# A nanobody against the helix and strand face of an NTF2-family protein

Target, a nuclear transport factor 2 family protein from Pseudomonadota (the sequence may be one domain of it): MDVTLDSIERETEAILAVERRRQHALIAVDLGALDALFAEDLVHVHSTGRVHDKTALLRHIERKRGFIAIERGALTIRIEGAFAVMTGPMRSLMREADGSTAWMPSFVTQVLRRDAHGWRFISFQLTVDREA

Starting nanobody (VHH): QVQLQESGGGLVQPGGSLRLSCAASGSKFSLLNFGWYRQAPGKQREQVATINALGSINYADSVKGRFTISRDNAKNTVYLQMNSLKPEDTAVYYCNADYVNAYRARSESWGQGTQVTVSS

The predicted pose of the binder on its target:
């Protein structure tokens, strides 16, 4: 990883773009876009503590089709070599099976890895913000 | 270090409109979170509206529906459109920016402020 200021800014911009694409793809249930954004070794930890790999997560998203909207607060991004850690608030408006909707506020840690094709998610974990 | 310059303040009658501008330089605009804050004499500075680097927007309840924050990445400028102005909106309005990337030490920059006065 080139550590000059310009390369750090360029890589940060790329990570923000990948996060925007993840949000749009979740809401649209665009599994092809999600497949391209998730690394093959993805570990995804849901709010319940349930853990999915990439294949299980994509099937879960397809079945649930639950995201109506996603909002992120201020993000902190740290780049260390080929890895980046992104943290920040997230609130998701979710569709429930009974037709109701509810916002779920959380704080999220995401890890990305850069390869020749760009940044991809390798880890996602959240904690529900019960004090929001 | 980000430099911020506000403009667009002035004297306006109740019910009128103003558009504030905040020009940013010295850092990559697309990596900045922005906010408008205001401070009336004798009061604490309060958040009015924010727009982050991902485009997510928040408003204070007191301005929701009347004020609109936006950003123009091509012009490196953040705007606050203020409609249906009330005397209680009288304050110095400040632009604030915060850099997204934690590689640099987190730093917050403020503009010098622009006066908005709503008076008959």
């Amino acid at each position: 990883m080139d550590v000059t200021l310009d390369s750090i800014e360029r890589e940060t911009e790329a990570i923000l773009a990948v996060e925007r694409r993840r949000q749009h793809a979740l809401i649209a249930v665009d599994l092809g876009a999600l497949d391209a954004l998730f690394a093959e070794d993805l570990v995804h930890v849901h709010s319940t503590g349930r853990v999915h790999d990439k294949t299980a997560l994509l099937r879960h998203i397809e079945r649930k089709r639950g995201f109506i909207a996603i909002e992120r607060g201020a993000l902190t991004i740290r780049i260390e070599g080929a890895f980046a850690v992104m943290t920040g608030p997230m609130r998701s408006l979710m569709r429930e099976a009974d037709g109701s909707t509810a916002w779920m506020p959380s704080f999220v840690t995401q890890v990305l890895r850069r390869d020749a094709h760009g940044w991809r998610f390798i880890s996602f974990q959240l904690t529900v913000d019960r004090e929001a | 270090q980000v430099q911020l310059q506000e403009s667009g303040g002035g004297l306006v009658q109740p019910g009128g409109s103003l558009r504030l501008s905040c020009a940013a330089s010295g850092s990559k605009f697309s990596l900045l979170n922005f906010g408008w804050y205001r401070q009336a004499p004798g009061k604490q500075r309060e958040q009015v509206a924010t727009i982050n680097a991902l485009g997510s927007i928040n408003y204070a309840d007191s301005v929701k529906g009347r004020f609109t924050i936006s950003r123009d990445n091509a012009k490196n400028t953040v705007y606050l459109q203020m409609n249906s102005l009330k005397p209680e909106d009288t304050a110095v309005y400040y632009c604030n920016a915060d850099y997204v990337n934690a590689y640099r030490a987190r730093s917050e920059s403020w503009g010098q402020g622009t006066q908005v006065t709503v008076s008959s």

Binder residues are numbered straight along the chain shown, not by an antibody scheme.

## The site and the starting contacts

The nanobody sits against a target surface built from a helix, a strand region and the loop beside it. Along the helix, D6, E9 and E13 supply negative charge, while I8, T12 and L16 offer less polar surface. E19 and R20 lie further along, near R72 and L75. The stretch from T76 to I79 presents both side chains and backbone.

All three CDRs take part. In CDR1, the binder's K28 forms a salt bridge with E13, S30 hydrogen-bonds to E13, and L31 packs against E9, T12 and E13. In CDR2, N52 and S56 hydrogen-bond to target backbone around R72 and G73, and L54 fills the space between L16, E19, R72 and L75. In CDR3, V100, N101, A102 and Y103 run past T12, I77 and I8.

Every structure and every binding effect described here comes from computation; none has been measured. The starting design serves as the first lead.

## CDR2 and CDR1 on the helix, CDR3 on the strand

The first mutant carries L54R. L54 sits in CDR2, its side chain against the target's L16, E19, R72 and L75. The substitution is predicted to be deleterious, and the starting design remains the current lead. The model gives no reliable placement for R54. A likely reason is charge: arginine brings a positive group to a partly greasy spot that already has the target's R72 beside it.

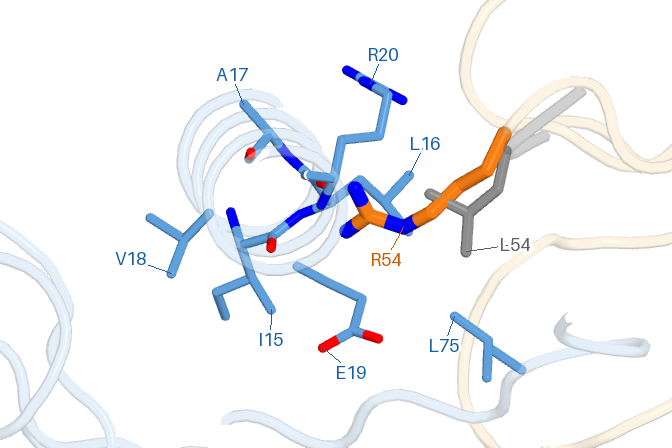
L54R laid onto the earlier design's pose, with the old side chain in gray, the new one in orange and target residues including L16, E19, R20 and L75 in blue. Each close-up shows one of several predicted models, with close polar atoms joined by dashes; the text counts only contacts that most of the models share.

Next comes L31Y, in CDR1. L31 lies against E9, T12 and E13 on the target helix. The tyrosine mutant is a poorer predicted binder than the current lead, which stays in place. Again the new side chain has no trustworthy pose, so contacts cannot explain the loss; the larger, more polar ring may simply suit this spot less well than leucine.

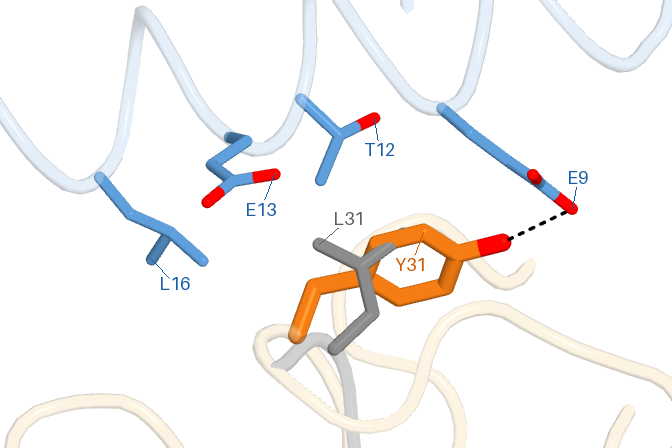
Close-up of L31Y beside the target's E9, T12, E13 and L16.

A102D changes a small CDR3 residue whose backbone pairs with the backbone of the target's I77. This substitution is predicted to be neutral, and it is not carried forward. D102 keeps the backbone pairing and also packs against T76 and R78. Preserving that pairing probably helps the position tolerate a charged side chain, though the nearby positive charge of R78 brings no clear predicted gain.

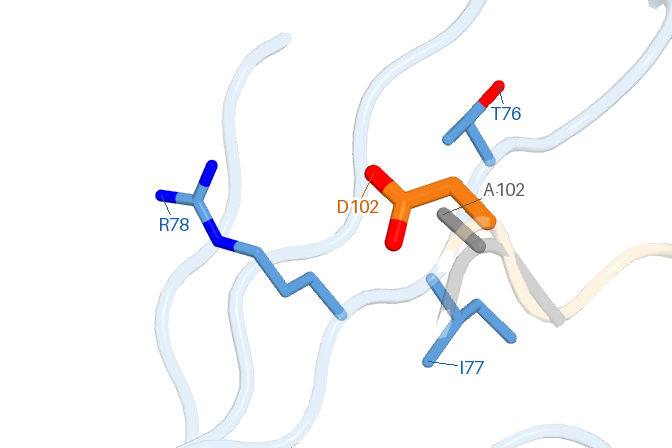
Close-up of A102D with the target's T76, I77 and R78.

## The acidic stretch of the helix

K28R swaps one positive side chain for another in CDR1. K28 packs against E9 and E13 and forms its salt bridge with E13. The arginine mutant is predicted to bind more tightly and becomes the current lead. R28 now forms salt bridges with D6, E9 and E13, although it also sits close to the like-charged R10. The wider reach across the acidic residues plausibly outweighs that repulsion. In CDR3, N101 also gains contact and a hydrogen bond with T76.

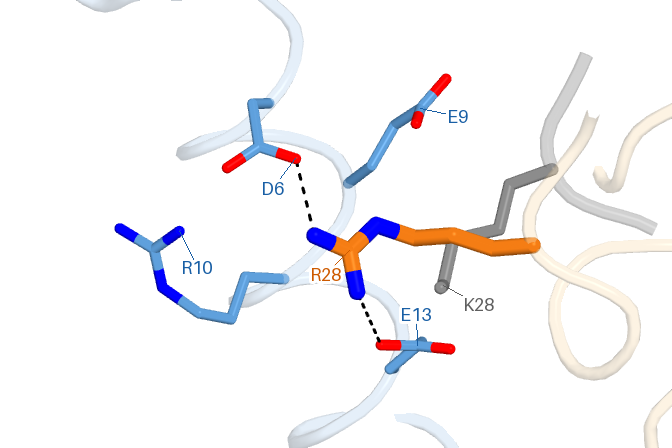
Close-up of K28R among the target's D6, E9, R10 and E13.

L31M returns to the neighboring CDR1 position, where leucine still packs on E9, T12 and E13. In silico, this mutant underperforms the current lead by a wide margin and is dropped. M31 has no dependable modelled position. Methionine is nonpolar and not much different in size from leucine, so neither property readily accounts for so large a drop, and the contacts leave it unexplained.

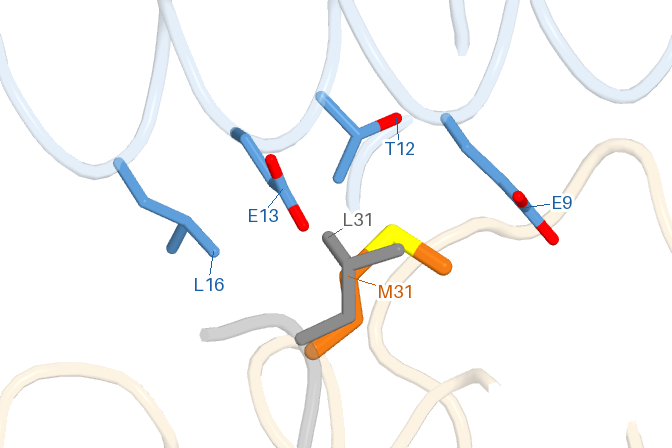
Close-up of L31M near the target's E9, T12, E13 and L16.

The following mutant combines L54F with Y103N. L54 occupies its place among L16, E19, R72 and L75, while Y103, in CDR3, packs against I8. Together the substitutions make a poorer predicted binder, and the current lead is kept. F54 still reaches L16, E19 and L75, and touches R20 in place of R72. N103 contacts I8, R78 and I79, and its side chain hydrogen-bonds to the backbone of I79. Nearby, S56 loses its packing on E71. The new contacts look reasonable, so they do not explain the result, and the pair cannot show which substitution is responsible.

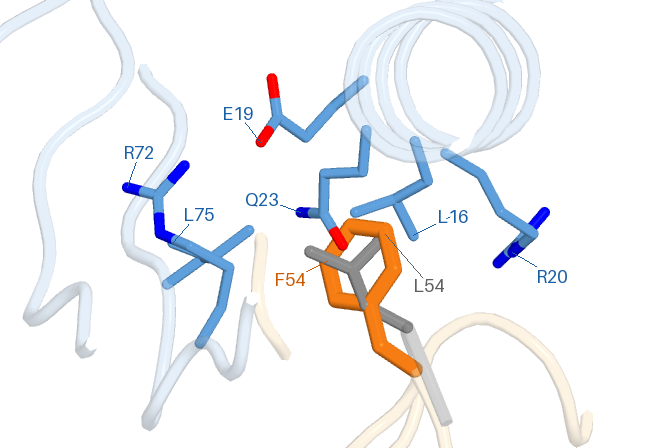
Close-up of L54F with the target's L16, E19, R20, Q23, R72 and L75.

R28N tests the CDR1 position again, now starting from the arginine that bridges D6, E9 and E13. The asparagine mutant is predicted to bind far more weakly, so R28 stays in the current lead. No confident arrangement emerges for N28. Loss of charge is the natural inference: asparagine is shorter and neutral, and cannot form salt bridges with the acidic helix.

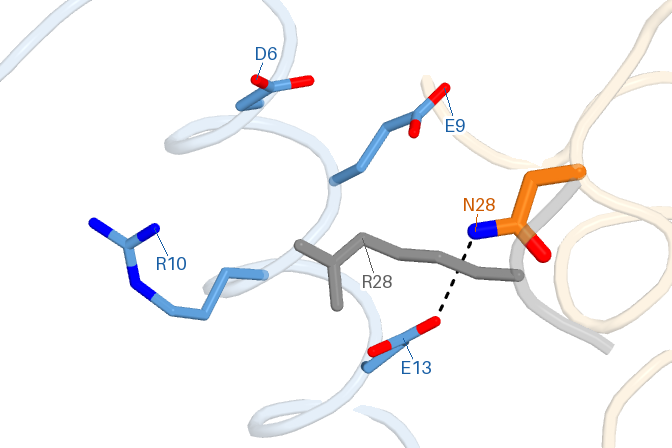
Close-up of R28N beside the target's D6, E9, R10 and E13.

## The G73 loop and the neighboring strand

N52Y lies in CDR2, where the asparagine side chain hydrogen-bonds to the backbone of R72 and G73. The tyrosine mutant outperforms the current lead in silico and replaces it. Y52 gives up those hydrogen bonds and packs on G73 and A74 instead. A broad aromatic ring probably makes better use of this small-residue surface. CDR3 shifts too: V100 and A102 gain backbone bonds with I77, and A102 packs on R78, while N101 loses its own backbone bond with I77 and its contacts with T76.

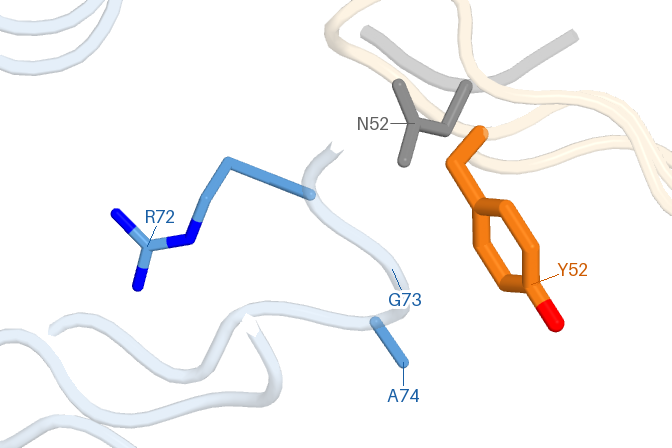
Close-up of N52Y against the target's R72, G73 and A74.

V100W enlarges a CDR3 residue that, in the current lead, is joined to I77 through a backbone hydrogen bond. The substitution is predicted to be strongly deleterious and goes no further. W100 makes only slight contact with L75 and T76, its backbone bond to I77 is gone, and the binder's R104 loses a salt bridge with E9. The likely problem is size, with the bulky ring disturbing a closely packed stretch.

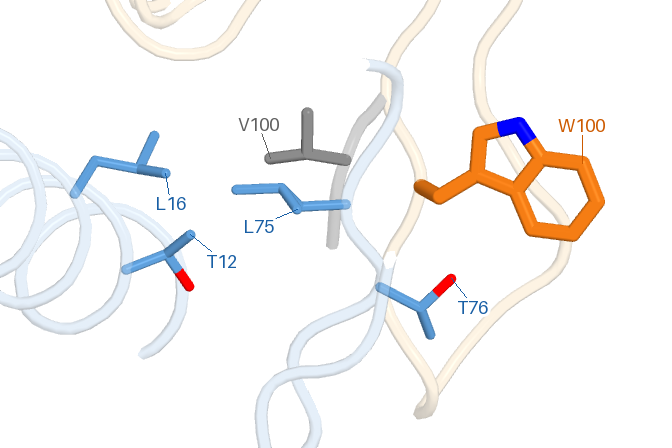
Close-up of V100W near the target's T12, L16, L75 and T76.

A53R and A102G are made together. A53, in CDR2, only grazes the target's R20; A102 pairs with the backbone of I77 and packs on R78. This double mutant is a much poorer predicted binder, and the current lead is unchanged. Neither new residue can be placed with confidence. Arginine near R20 could add repulsion and glycine could loosen the CDR3 loop, but the two effects cannot be separated here.

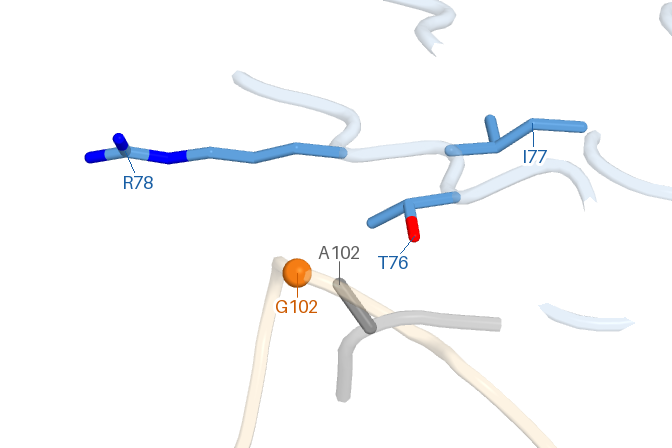
Close-up of A102G beside the target's T76, I77 and R78.

L54M exchanges one flexible nonpolar side chain for another. In the current lead, L54 packs on L16, E19, R20, R72 and L75. The substitution makes essentially no predicted difference, and leucine is retained. M54 touches the same five residues, which fits the idea that this spot accepts a nonpolar side chain of similar reach.

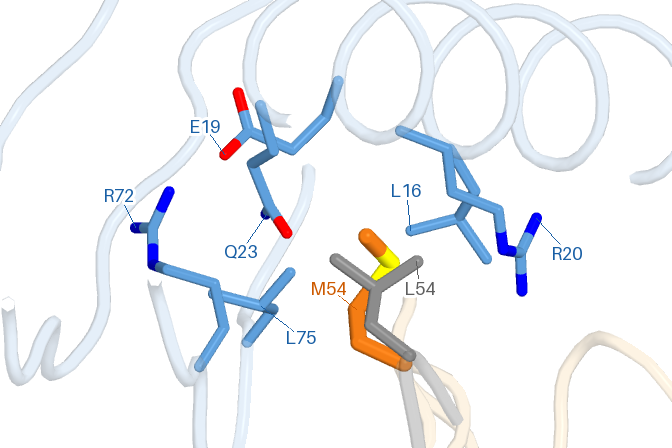
Close-up of L54M among the target's L16, E19, R20, Q23, R72 and L75.

A102P again alters the residue paired with I77 and packed on R78. The proline mutant is predicted to bind more weakly than the current lead, which remains. P102 packs on T76 and R78, but the backbone bond to I77 disappears, while S30 gains contact with E13. Proline restricts the backbone, and that is a plausible cause of the lost pairing and the weaker prediction.

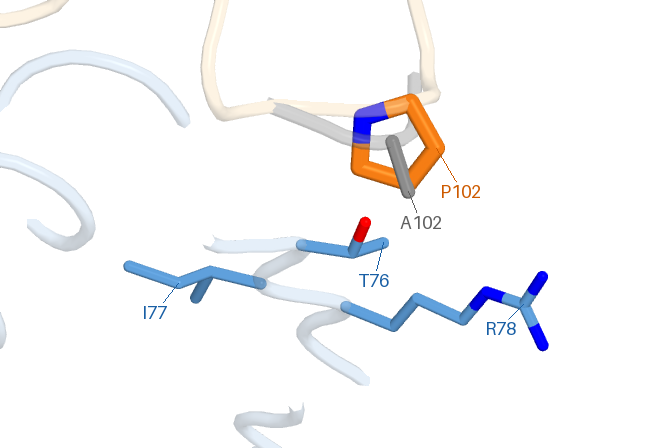
Close-up of A102P with the target's T76, I77 and R78.

The next mutant joins L31I in CDR1 to Y103N in CDR3. L31 packs on E9, T12 and E13; Y103 packs on I8, R78 and I79, and its side chain hydrogen-bonds to the backbone of I79. The pair is a better predicted binder and becomes the current lead. I31 keeps its old contacts and adds L16. N103 retains I8, I79 and the bond to I79's backbone, and gains backbone pairing with I77. N101 also pairs with I77, while V100 and A102 lose their backbone bonds there and R28 loses its salt bridge with E9. The smaller, polar N103 may fit beside the strand more easily, but the gain belongs to the pair.

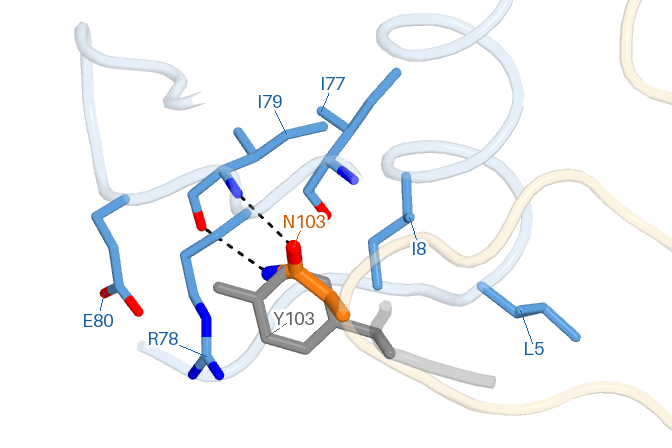
Close-up of Y103N beside the target's L5, I8, I77, R78, I79 and E80.

## Around L16, R72 and L75

L54T places a shorter, more polar residue where leucine packs on L16, E19, R20, R72 and L75. It is predicted to be deleterious and is not kept. T54 holds on to R72 and L75 and its side chain hydrogen-bonds to the backbone of G73, but contact with L16, E19 and R20 is lost. The reduced nonpolar surface probably costs more than the new hydrogen bond returns.

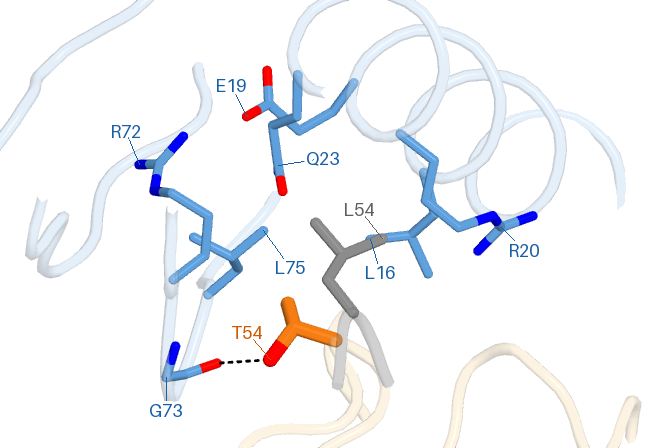
Close-up of L54T with the target's L16, E19, R20, Q23, R72, G73 and L75.

L54A trims the same side chain further, starting from the same five leucine contacts. This mutant, too, underperforms the current lead, and L54 stays. A54 reaches only R72 and L75, and V100 loses its packing on T12 and L75. Alanine is nonpolar, so the shortfall here is most simply read as one of size.

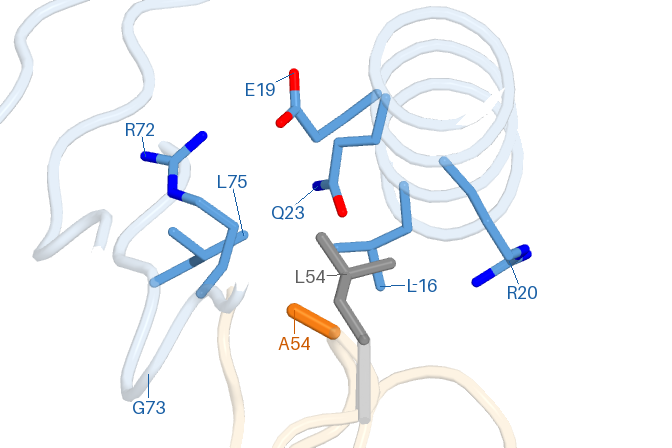
Close-up of L54A with the target's L16, E19, R20, Q23, R72, G73 and L75.

L54I is paired with R104K. L54 has its usual neighbors, and R104, in CDR3, lightly touches V3, L5 and I8. Together they are predicted to weaken binding, so neither is carried forward. I54 preserves all five contacts and adds a hydrogen bond from its backbone to R20; K104 packs on L5. Nothing in these contacts accounts for the decline, and the pair does not reveal its source.

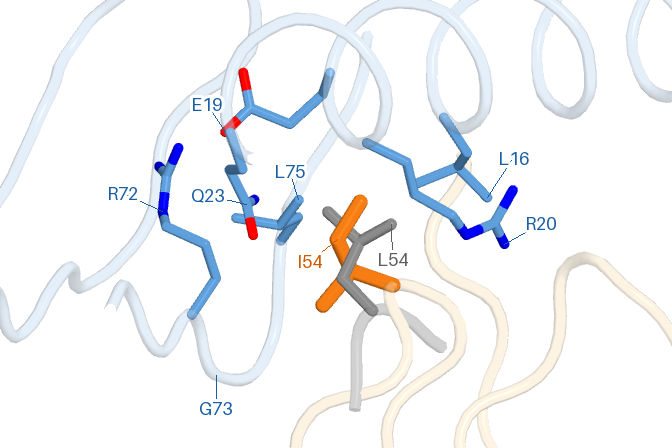
Close-up of L54I with the target's L16, E19, R20, Q23, R72, G73 and L75.

## The outer contacts of CDR1 and CDR3

S30G removes a CDR1 side chain that hydrogen-bonds to E13. The change is predicted to be neutral, and S30 is retained. G30 touches E13 and L16 only lightly, and I31 loses its packing on L16. The serine's hydrogen bond therefore seems to contribute little to the computed binding.

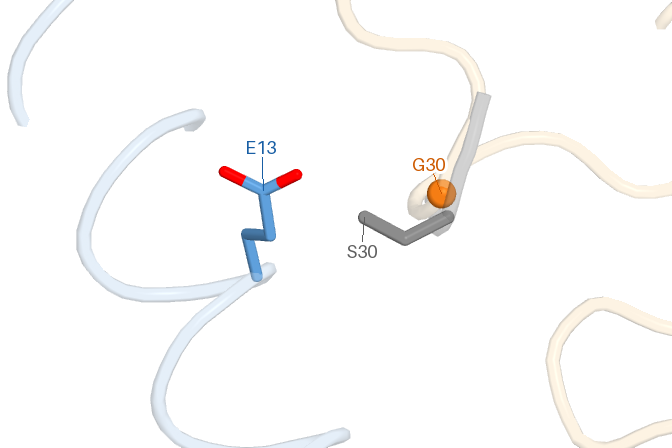
Close-up of S30G near the target's E13.

R104L replaces the CDR3 arginine that rests lightly near V3, L5 and I8. Its predicted binding is about level with that of the current lead, which is left as it is. L104 packs on I8 and E9; elsewhere R28's backbone bonds to E9, while V100 loses contact with T12 and L75. Since the arginine had only light contacts to lose, a neutral result is unsurprising.

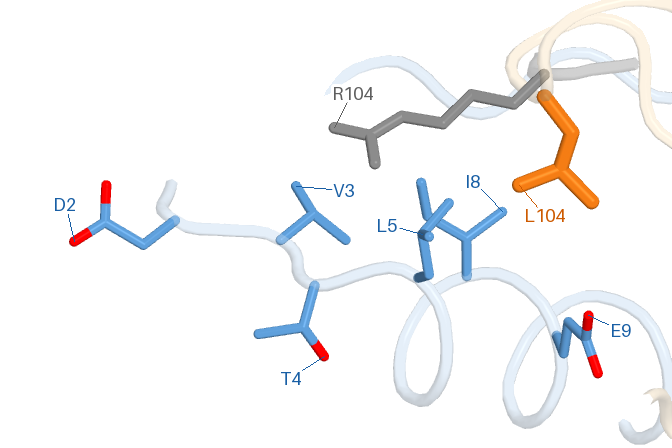
Close-up of R104L beside the target's V3, L5, I8 and E9.

The best design overall carries K28R, L31I, N52Y and Y103N, and is predicted to bind far more tightly than the starting nanobody: QVQLQESGGGLVQPGGSLRLSCAASGSRFSILNFGWYRQAPGKQREQVATIYALGSINYADSVKGRFTISRDNAKNTVYLQMNSLKPEDTAVYYCNADYVNANRARSESWGQGTQVTVSS

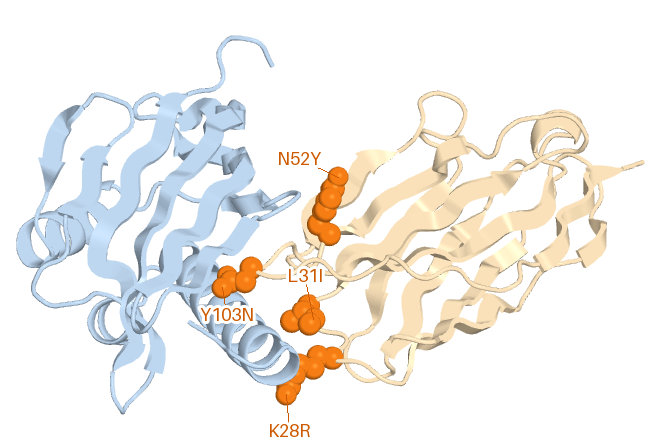
The whole final complex, with the target in pale blue, the binder in pale orange and the side chains that differ from the start as orange spheres.

## What this target wants from a binder

The predictions favor a long positive side chain at position 28, facing D6, E9 and E13. Arginine does better than lysine, and neutral asparagine does much worse. At 31, a compact aliphatic residue seems best. Leucine serves well and isoleucine appears in a successful pair, whereas tyrosine and methionine are both disfavored.

Position 54 calls for a nonpolar side chain long enough to span L16, R20, R72 and L75. Leucine and methionine are predicted to be equivalent; alanine and threonine fall short, and arginine is unsuitable. Phenylalanine and isoleucine were tried only in weaker pairs, so their own effects remain open. At 52, an aromatic ring against G73 and A74 is preferred to asparagine.

In CDR3, the predictions favor keeping V100 rather than tryptophan, and a residue at 102 that leaves the backbone free to pair: alanine or aspartate, not proline. Asparagine at 103 is promising but unproven alone, having appeared in one weaker pair and one stronger one. Positions 30 and 104 look tolerant, since glycine and leucine there change little, and they are poor places to expect large gains. Above all, the predictions advise against removing the positive charge opposite the acidic helix, putting charge into the L54 site, or crowding the strand with bulk at 100.